# Mutating a minibinder against a bleomycin resistance protein

The target is a bleomycin resistance protein from Rhodobacterales, and the binder is a helical minibinder of 64 residues.

Target sequence: MSAPDLSVLPVLRSPDLDGTQAFYETQLGFVPERVTPDYLILRRSGIELHFCPPDVRDGRATESSCYIRGGGIDALYDEFTARGVAGLRPFVHRPWGMFEFYLSDPWGVLLKFGRSDREGGAPQSLRG

Starting binder sequence: QLYDEKKVGKYMSKKEVKKLLKGYKDPKSAGRYLDAAVRNSTSPKQFRRDAKGYLKAYKASKKR

Here is the predicted structure of the unmutated complex.
Amino acid sequence: MSAPDLSVLPVLRSPDLDGTQAFYETQLGFVPERVTPDYLILRRSGIELHFCPPDVRDGRATESSCYIRGGGIDALYDEFTARGVAGLRPFVHRPWGMFEFYLSDPWGVLLKFGRSDREGGAPQSLRG
Amino acid sequence: QLYDEKKVGKYMSKKEVKKLLKGYKDPKSAGRYLDAAVRNSTSPKQFRRDAKGYLKAYKASKKR
């Protein structure tokens, strides 16, 4: 069975796209594509995130989130830990069978990373 | 004010914040990163790590 022809890409909000581009590029290793002054695409390892300004023009941070799934998140966590990335939270083992970690950016975006505990053993940070 | 003194003050005194921000040309803009760090902080260690990292990235984004 072939992969589906459709995909879903998150469009997240930031009141400061220049700052967002710098943070994701220099801290999280994303490659930026600035489509227009008000539209930013950030890509890394099959992850593609889109950013635009919030609907409300008062400059306040706007809460947005997305869920990033896959076995590759273990390597991302190890890299983010080694870099000392601000906003990174520890891996946790959820009672519903997921290993997850979160990363908060300065502008109200919450990136949630998850994989099933059946997709491999515990992440290195959780091995006792 | 430069940052949310009530929320940030739970983790860092005014004296410590002043020391942390003195290396920044626009302390009002830099102070917003302290507000960002406190939004989801659960401990003083986490707040300090996040605040310093956010400010470092901010400074790098404004270089030149």

All structures and binding outcomes described here come from computation, not measurement.

## The site

The starting binder meets the target with its third and fourth helices. On helix 3, Tyr33 rests against the target's Pro106 and Trp107, and Ala36 also touches Pro106. Binder Asn40 hydrogen-bonds to target Ser104 and, through its own backbone, to target Arg89.

On helix 4, Gln46 lies against that arginine, while Asp50 forms a salt bridge with it and a hydrogen bond to the backbone of target Gly87. Binder Tyr54 sits among the target's Phe23, Ala86, Gly87, Asp105 and Pro106. One turn further on, Ala57 meets target Phe23 and Gln27.

Each candidate is made from, and compared with, the best design so far, called the reference. The starting binder is the first reference.

## Candidate 1: Asp50Asn

This mutation removes the charge from binder Asp50, which pairs with target Arg89 and bonds to the Gly87 backbone. It is predicted to be tolerated, but brings no gain and is not kept.

Asn50 retains the bond to Gly87 and loses the salt bridge. Binder Asn40 and Gln46 also lose their contacts with Arg89. In exchange, binder Tyr33 hydrogen-bonds to target Trp107, Asn40 bonds to the backbone of target Asp105, and Arg49 touches target Gly84. These adjustments may offset the losses.

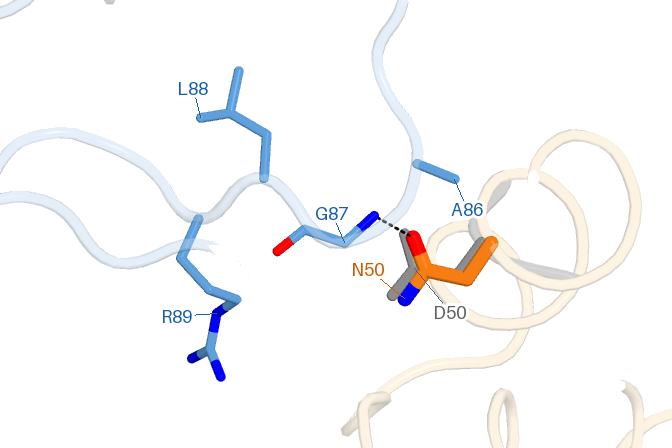
Asp50Asn, with the old side chain in gray, the new one in orange, and target Ala86, Gly87, Leu88 and Arg89 in blue. Here and below, any dashes link polar atoms that lie close in one sampled model; the discussion ignores those that don't recur across predictions.

## Candidate 2: Arg32His, Tyr33Met and Tyr54Trp

On binder helix 3, Arg32 has no steady partner, while Tyr33 covers target Pro106 and Trp107. On helix 4, Tyr54 occupies the patch between target Phe23 and Pro106 and bonds to the Ser104 backbone. The candidate is a poorer predicted binder and is set aside.

It cannot be placed on the target with confidence, so its contacts are unknown. Tryptophan's double ring may be too large for position 54, but the three mutations cannot be judged separately here.

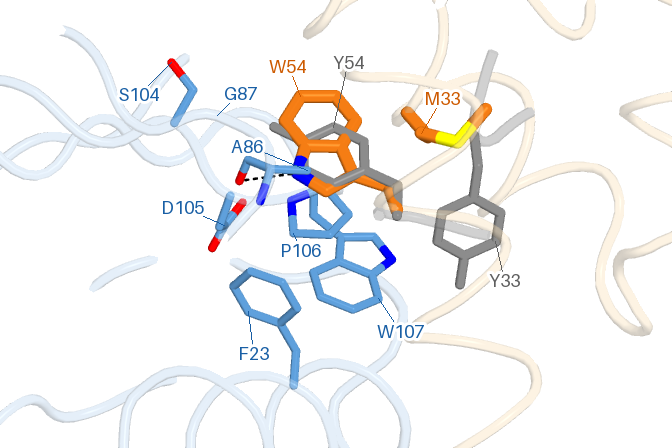
Tyr54Trp and Tyr33Met beside target residues including Phe23, Ser104, Pro106 and Trp107.

## Candidate 3: Asn40Ile

Binder Asn40, at the end of helix 3, hydrogen-bonds to target Ser104 and Arg89. Replacing it with nonpolar isoleucine is predicted to be advantageous, and this candidate becomes the reference.

The backbone bond to Arg89 survives. The bond to Ser104 is gone, but the new side chain nestles against both residues. Arginine has a long hydrocarbon stem, and close packing in this region is probably worth more than a polar bond that must compete with water.

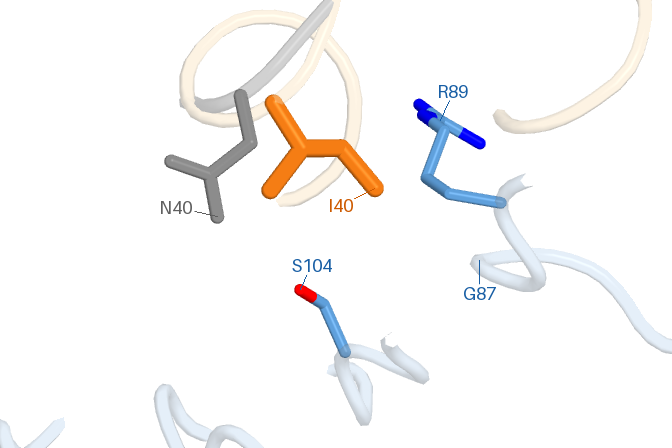
Asn40Ile with target Gly87, Arg89 and Ser104.

## Candidate 4: Ile40Leu

The binder's new Ile40, lying against target Arg89 and Ser104, is exchanged for its isomer. The change is predicted to be severely damaging, so isoleucine stays.

No reliable bound arrangement emerges. Isoleucine branches at the first side-chain carbon and leucine at the second, which suggests that this position depends on shape as well as hydrophobicity.

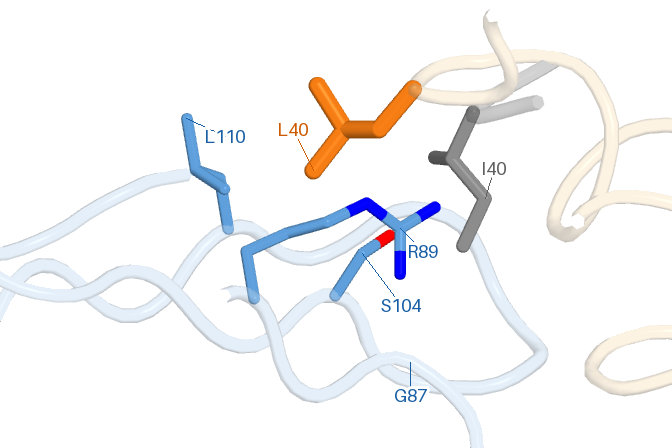
Ile40Leu with target Gly87, Arg89, Ser104 and Leu110.

## Candidate 5: Asp50Leu, Tyr54Val and Arg64Asn

Binder Asp50 bonds to target Gly87 and Arg89, Tyr54 spans the patch from target Phe23 to Pro106, and the terminal Arg64 has no lasting contact. Mutating all three gives a far poorer predicted binder, which is dropped.

Its position on the target is uncertain. Leucine cannot make aspartate's polar bonds, and valine covers much less surface than an aromatic ring. Either loss could contribute.

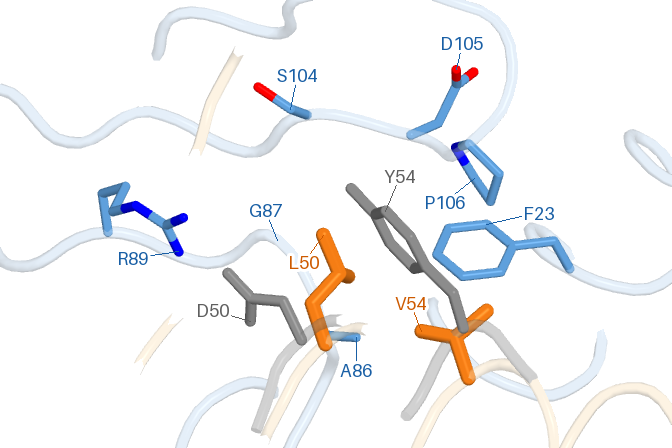
Tyr54Val and Asp50Leu laid onto the reference's pose, near target Phe23, Gly87, Arg89 and Pro106.

## Candidate 6: Ala36Leu, Tyr54Leu and Ser61Ala

Binder Ala36 and Tyr54 both touch target Pro106, from different helices, and the loop residue Ser61 just grazes target Ala22. Together these mutations are predicted to be very harmful, and none is kept.

There is no dependable model of the complex. Leucine might crowd Pro106 at position 36, or be a poor substitute for a flat ring at position 54.

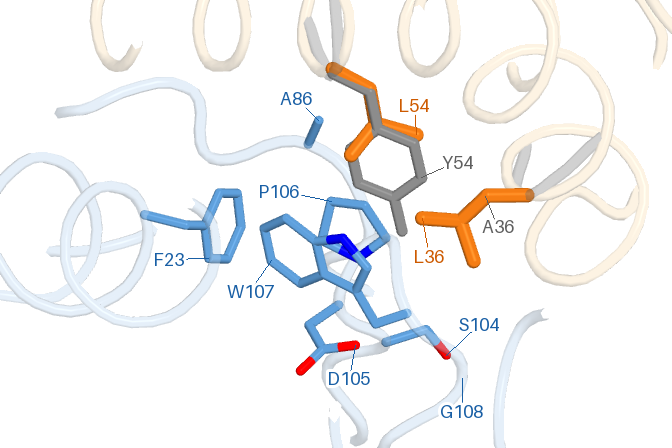
Tyr54Leu and Ala36Leu laid onto the reference's pose, near target Phe23, Pro106, Trp107 and Gly108.

## Candidate 7: Arg39Glu

Arg39, on binder helix 3, only brushes target Ala61, Pro106 and Gly108. Reversing its charge is predicted to be highly damaging, and the reference stands.

The candidate finds no convincing placement, and the arginine's slight contacts do not explain so large an effect. One possibility is that glutamate is repelled by acidic target residues, such as the nearby Asp105.

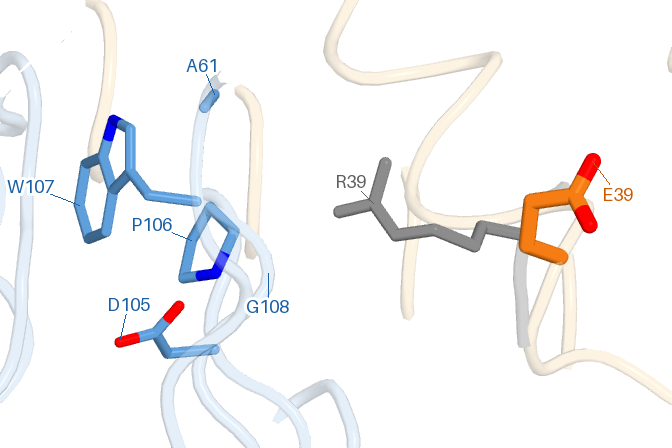
Arg39Glu with target Ala61 and the stretch from Asp105 to Gly108.

## Candidate 8: Arg39Ser

The same binder arginine, at the fringe of target Ala61, Pro106 and Gly108, now becomes a small, neutral serine. This is predicted to be harmless, though no improvement, so Arg39 remains.

Ser39 makes no persistent contact with the target. Since the arginine appears dispensable, the result with glutamate probably reflects the added acidic group more than the lost basic one.

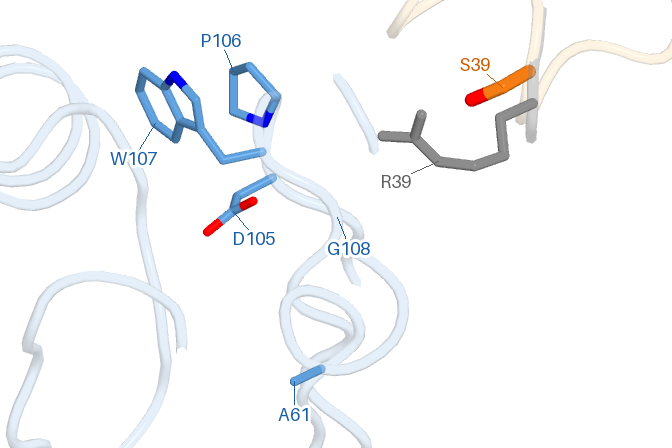
Arg39Ser with target Ala61 and the stretch from Asp105 to Gly108.

## Candidate 9: Arg64Ala

The binder's last residue, Arg64, has no regular partner on the target. Shortening it to alanine is predicted to be tolerated, leaving the reference unchanged.

Ala64 does not engage the target either, as expected of a chain end away from the interface.

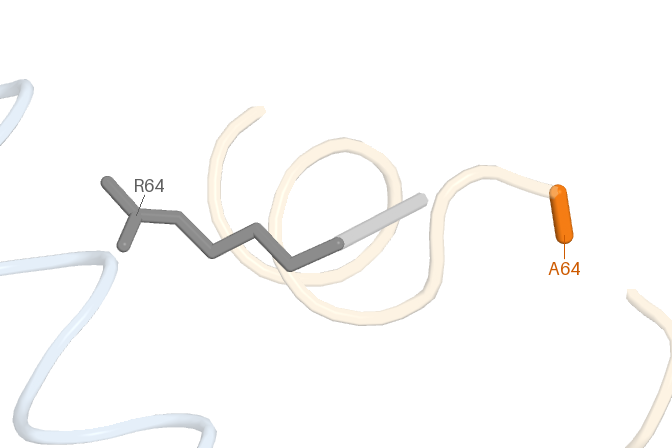
Arg64Ala, with the old binder laid onto the new pose and no target residue close enough to draw.

## Candidate 10: Tyr3Phe, Arg32Gln and Asp50Asn

Binder Tyr3 lies in a loop without steady target contact. In the current reference, Arg32 hydrogen-bonds to the backbone of target Gly59, and Asp50 holds target Gly87 and Arg89. The triple mutant is a much poorer predicted binder and is discarded.

Its contacts cannot be assigned reliably. Asp50Asn alone is tolerated in the starting binder, but there it comes with rearranged contacts at Asn40, which is now isoleucine. That different background may matter, as may the loss of Arg32, and no single cause is isolated.

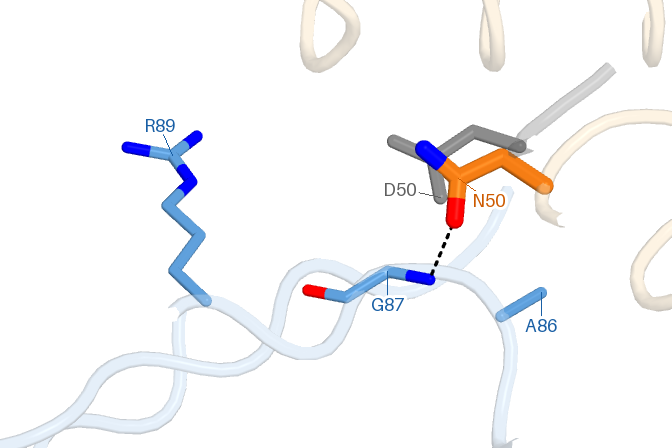
Asp50Asn with target Ala86, Gly87 and Arg89.

## Candidate 11: Ala57Thr

Ala57, on binder helix 4, touches Phe23 and Gln27 in a helical part of the target. Threonine here is predicted to be helpful, and the new reference carries both Ile40 and Thr57.

Thr57 keeps the contact with Phe23, gives up Gln27, and reaches target Gly19, Ala22 and Trp107. No hydrogen bond appears for its hydroxyl, so the likely benefit is that a slightly larger side chain fills the space better.

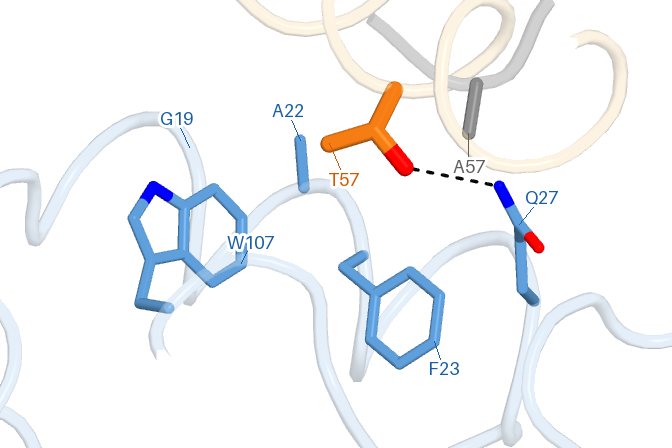
Ala57Thr with target Gly19, Ala22, Phe23, Gln27 and Trp107.

## Candidate 12: Asp50Tyr

Binder Asp50 now touches target Ala86 as well as bonding to Gly87 and Arg89. A tyrosine in its place is predicted to be severely harmful and is not adopted.

No trustworthy complex results. Because neutral asparagine is tolerated in candidate 1, charge loss may not be the whole explanation. The ring is probably too bulky to sit against this target loop.

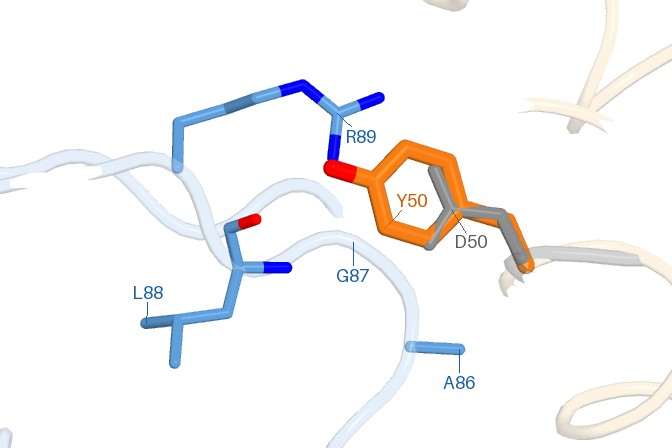
Asp50Tyr laid onto the reference's pose, with target Ala86, Gly87, Leu88 and Arg89.

## Candidate 13: Tyr33Ala, Ile40Asn and Thr57Ala

This candidate removes the ring of binder Tyr33 from target Pro106 and Trp107. It also restores the starting residues in place of Ile40, beside target Arg89 and Ser104, and Thr57, beside target Gly19, Ala22, Phe23 and Trp107. It is a far poorer predicted binder, so the reference holds.

Ala33 has no steady contact, Asn40 keeps only its backbone bond to Arg89, and Ala57 retains just Phe23 and Trp107. Binder Tyr58 now meets target Trp107, and binder Ser61 meets target Asp18, but these additions apparently cannot replace the packing lost across both helices.

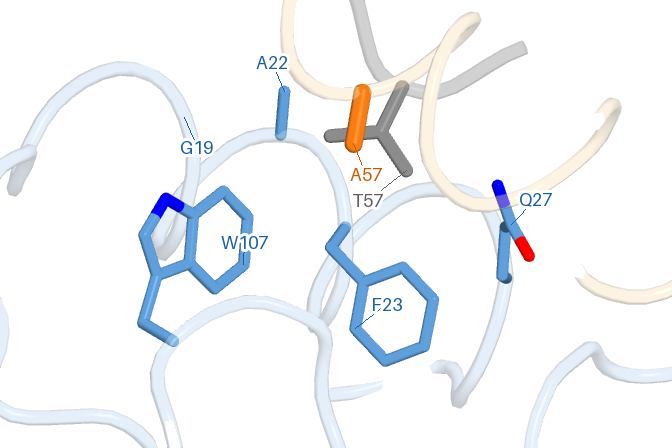
Thr57Ala with target Gly19, Ala22, Phe23, Gln27 and Trp107.

## Candidate 14: Tyr33Met, Tyr54Phe and Ala60Lys

Binder Tyr33 lies on target Pro106 and Trp107, Tyr54 fills the Phe23 patch and bonds to the target's Ser104 backbone, and the loop residue Ala60 skims target Ala22 and Thr26. The combination is predicted to be advantageous, and all three mutations enter the reference.

Met33 and Phe54 keep the packing partners of the tyrosines they replace, although the bond to Ser104 is lost. Lys60 has no stable contact. Nearby, binder Tyr58 gains a hydrogen bond to target Asp16, while Thr57 loses touch with target Ala22 and Phe23. A small shift in fit may underlie the gain, but no one mutation can take the credit.

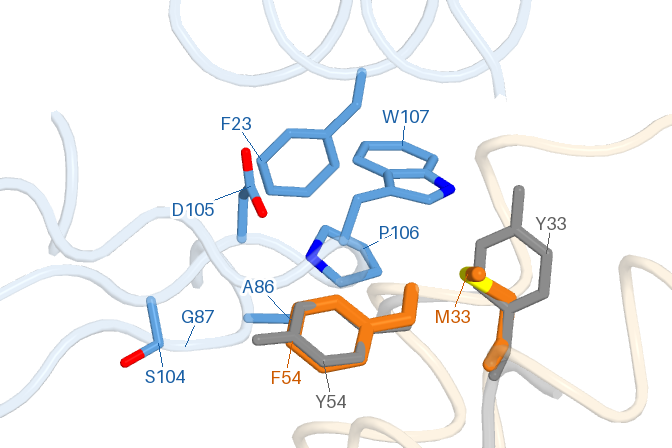
Tyr54Phe and Tyr33Met beside target residues including Phe23, Ser104, Pro106 and Trp107.

## Candidate 15: Phe54Tyr

Binder Phe54, surrounded by target Phe23, Ala86, Gly87, Asp105 and Pro106, regains its hydroxyl. The reversal is predicted to be harmless but offers no advantage, so Phe54 is retained.

Tyr54 has the same neighbours and restores the bond to the target's Ser104 backbone. The ring therefore seems to do the work, with the hydrogen bond perhaps only repaying the cost of taking the hydroxyl out of water. Tyr54Phe alone is thus unlikely to explain the previous gain.

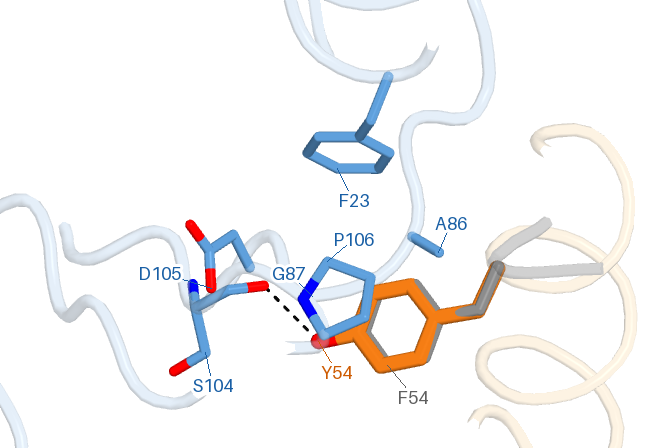
Phe54Tyr with target Phe23, Ala86, Gly87, Ser104, Asp105 and Pro106.

## Candidate 16: Ser41Asn

Ser41, in the loop after binder helix 3, makes glancing contact with target Arg89. Asparagine is predicted to be tolerated without benefit, and it is not carried forward.

Asn41 does form a hydrogen bond to Arg89. Such a bond may add little when water can satisfy both partners equally well.

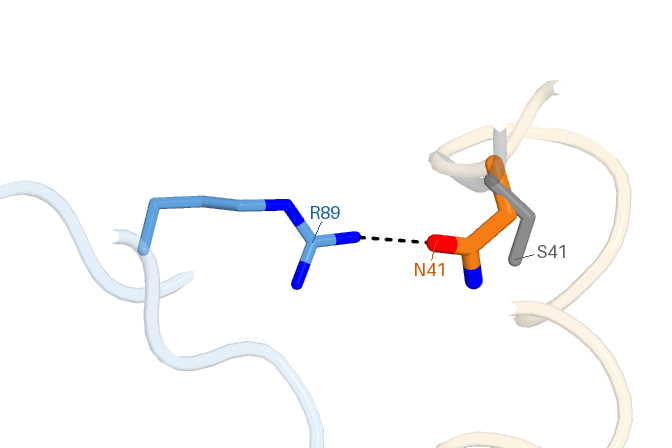
Ser41Asn with target Arg89.

## Candidate 17: Ser41Thr, Arg49Val and Phe54Arg

Binder Ser41 lightly touches target Arg89, and Arg49 on helix 4 grazes target Ala86. Phe54 sits between target Phe23 and Pro106. This set of mutations is predicted to be strongly damaging and is rejected.

The bound arrangement is unresolved. A charged arginine in the largely nonpolar surroundings of position 54 is a plausible cause, though the other mutations may contribute.

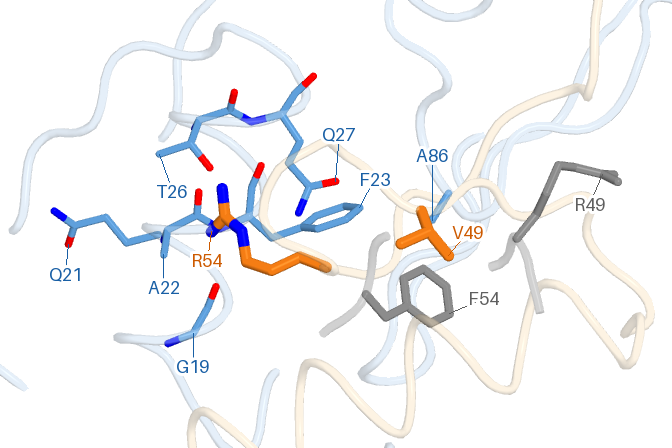
Phe54Arg and Arg49Val laid onto the reference's pose, with target residues including Ala22, Phe23, Gln27 and Ala86.

## Candidate 18: Asp50Trp

The largest side chain replaces binder Asp50, the partner of target Gly87 and Arg89. The result is a much poorer predicted binder, and aspartate stays.

The candidate cannot be positioned with any certainty. As with tyrosine, a large ring probably fits badly where a short polar group approaches the target backbone.

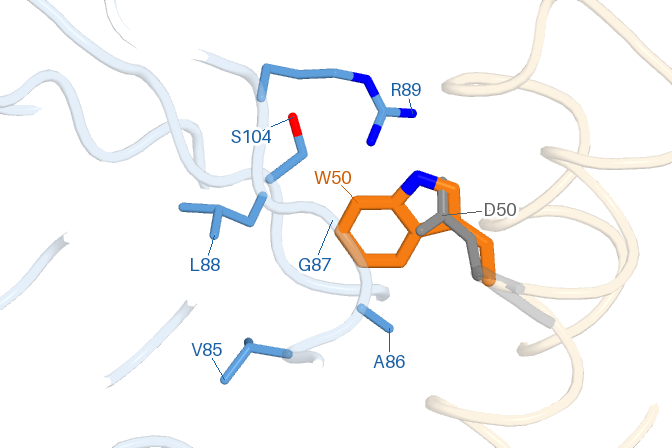
Asp50Trp laid onto the reference's pose, with target Val85 through Arg89 and Ser104.

## Candidate 19: Tyr58Ala

Tyr58, just beyond binder helix 4, hydrogen-bonds to target Asp16 and Trp107 and leans on Gly19. Trimming it to alanine is predicted to be harmful, so the tyrosine is kept.

Ala58 has no lasting contact, and binder Thr57 trades target Gly19 for Phe23. The tyrosine likely helps secure this end of the interface through its reach and hydrogen bonding.

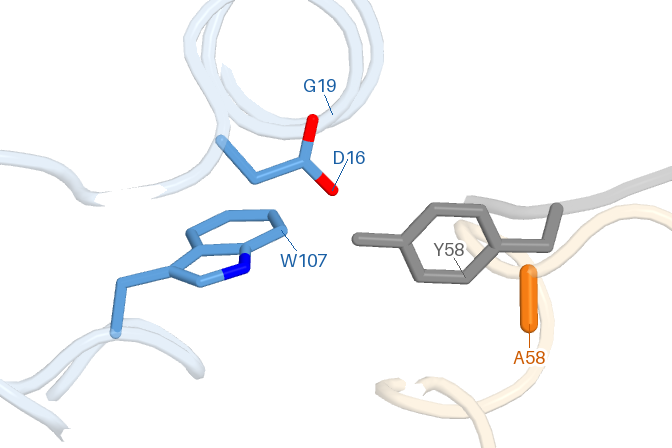
Tyr58Ala with target Asp16, Gly19 and Trp107.

## The final design

The best design is candidate 14, a far better predicted binder than the starting sequence, with a confidently modelled interface. It carries Asn40Ile, Ala57Thr, and the jointly introduced Tyr33Met, Tyr54Phe and Ala60Lys.

Final binder sequence: QLYDEKKVGKYMSKKEVKKLLKGYKDPKSAGRMLDAAVRISTSPKQFRRDAKGFLKTYKKSKKR

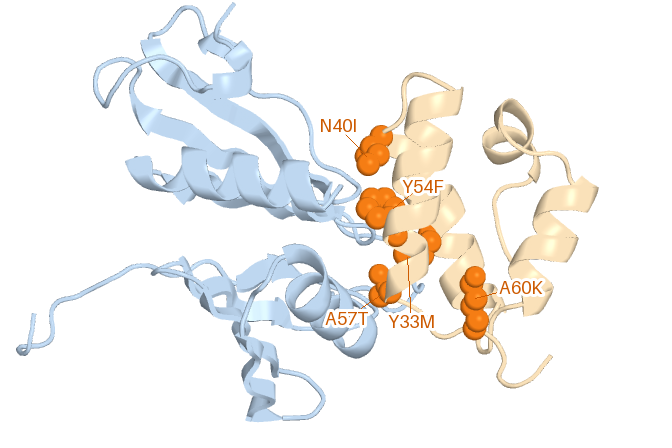
The whole final complex, with the target in pale blue, the binder in pale orange, and side chains that differ from the start as orange spheres.

## What this target wants from a binder

The predictions favor a six-membered aromatic ring at binder position 54, set among target Phe23, Ala86, Gly87, Asp105 and Pro106. Phenylalanine and tyrosine serve about equally. Beside it, methionine or tyrosine at binder position 33 covers target Pro106 and Trp107, and the small Ala36 also meets the proline. The clearest single gains come from side chains that branch close to the backbone: isoleucine at binder position 40, against target Arg89 and Ser104, and threonine at 57, near target Gly19 and Trp107.

Around this packing, the predictions favor a short polar residue at binder position 50, where aspartate engages target Gly87 and Arg89, and a tyrosine at 58 that reaches target Asp16 and Trp107. The final model also has hydrogen bonds from binder Arg32 to the backbone of target Gly59, from Gln46 to target Arg89, and from the Gly53 backbone to target Gln27, although none is tested alone.

On the binder, the predictions disfavor large rings at 50, leucine at 40, glutamate at 39 and alanine at 58. Tryptophan, valine, leucine and arginine at 54 appear only in poorer predicted binders, though always alongside other mutations. An extra hydrogen bond from position 41 or 54 brings no predicted gain, so matching the shape of this surface appears more useful than simply adding polar bonds.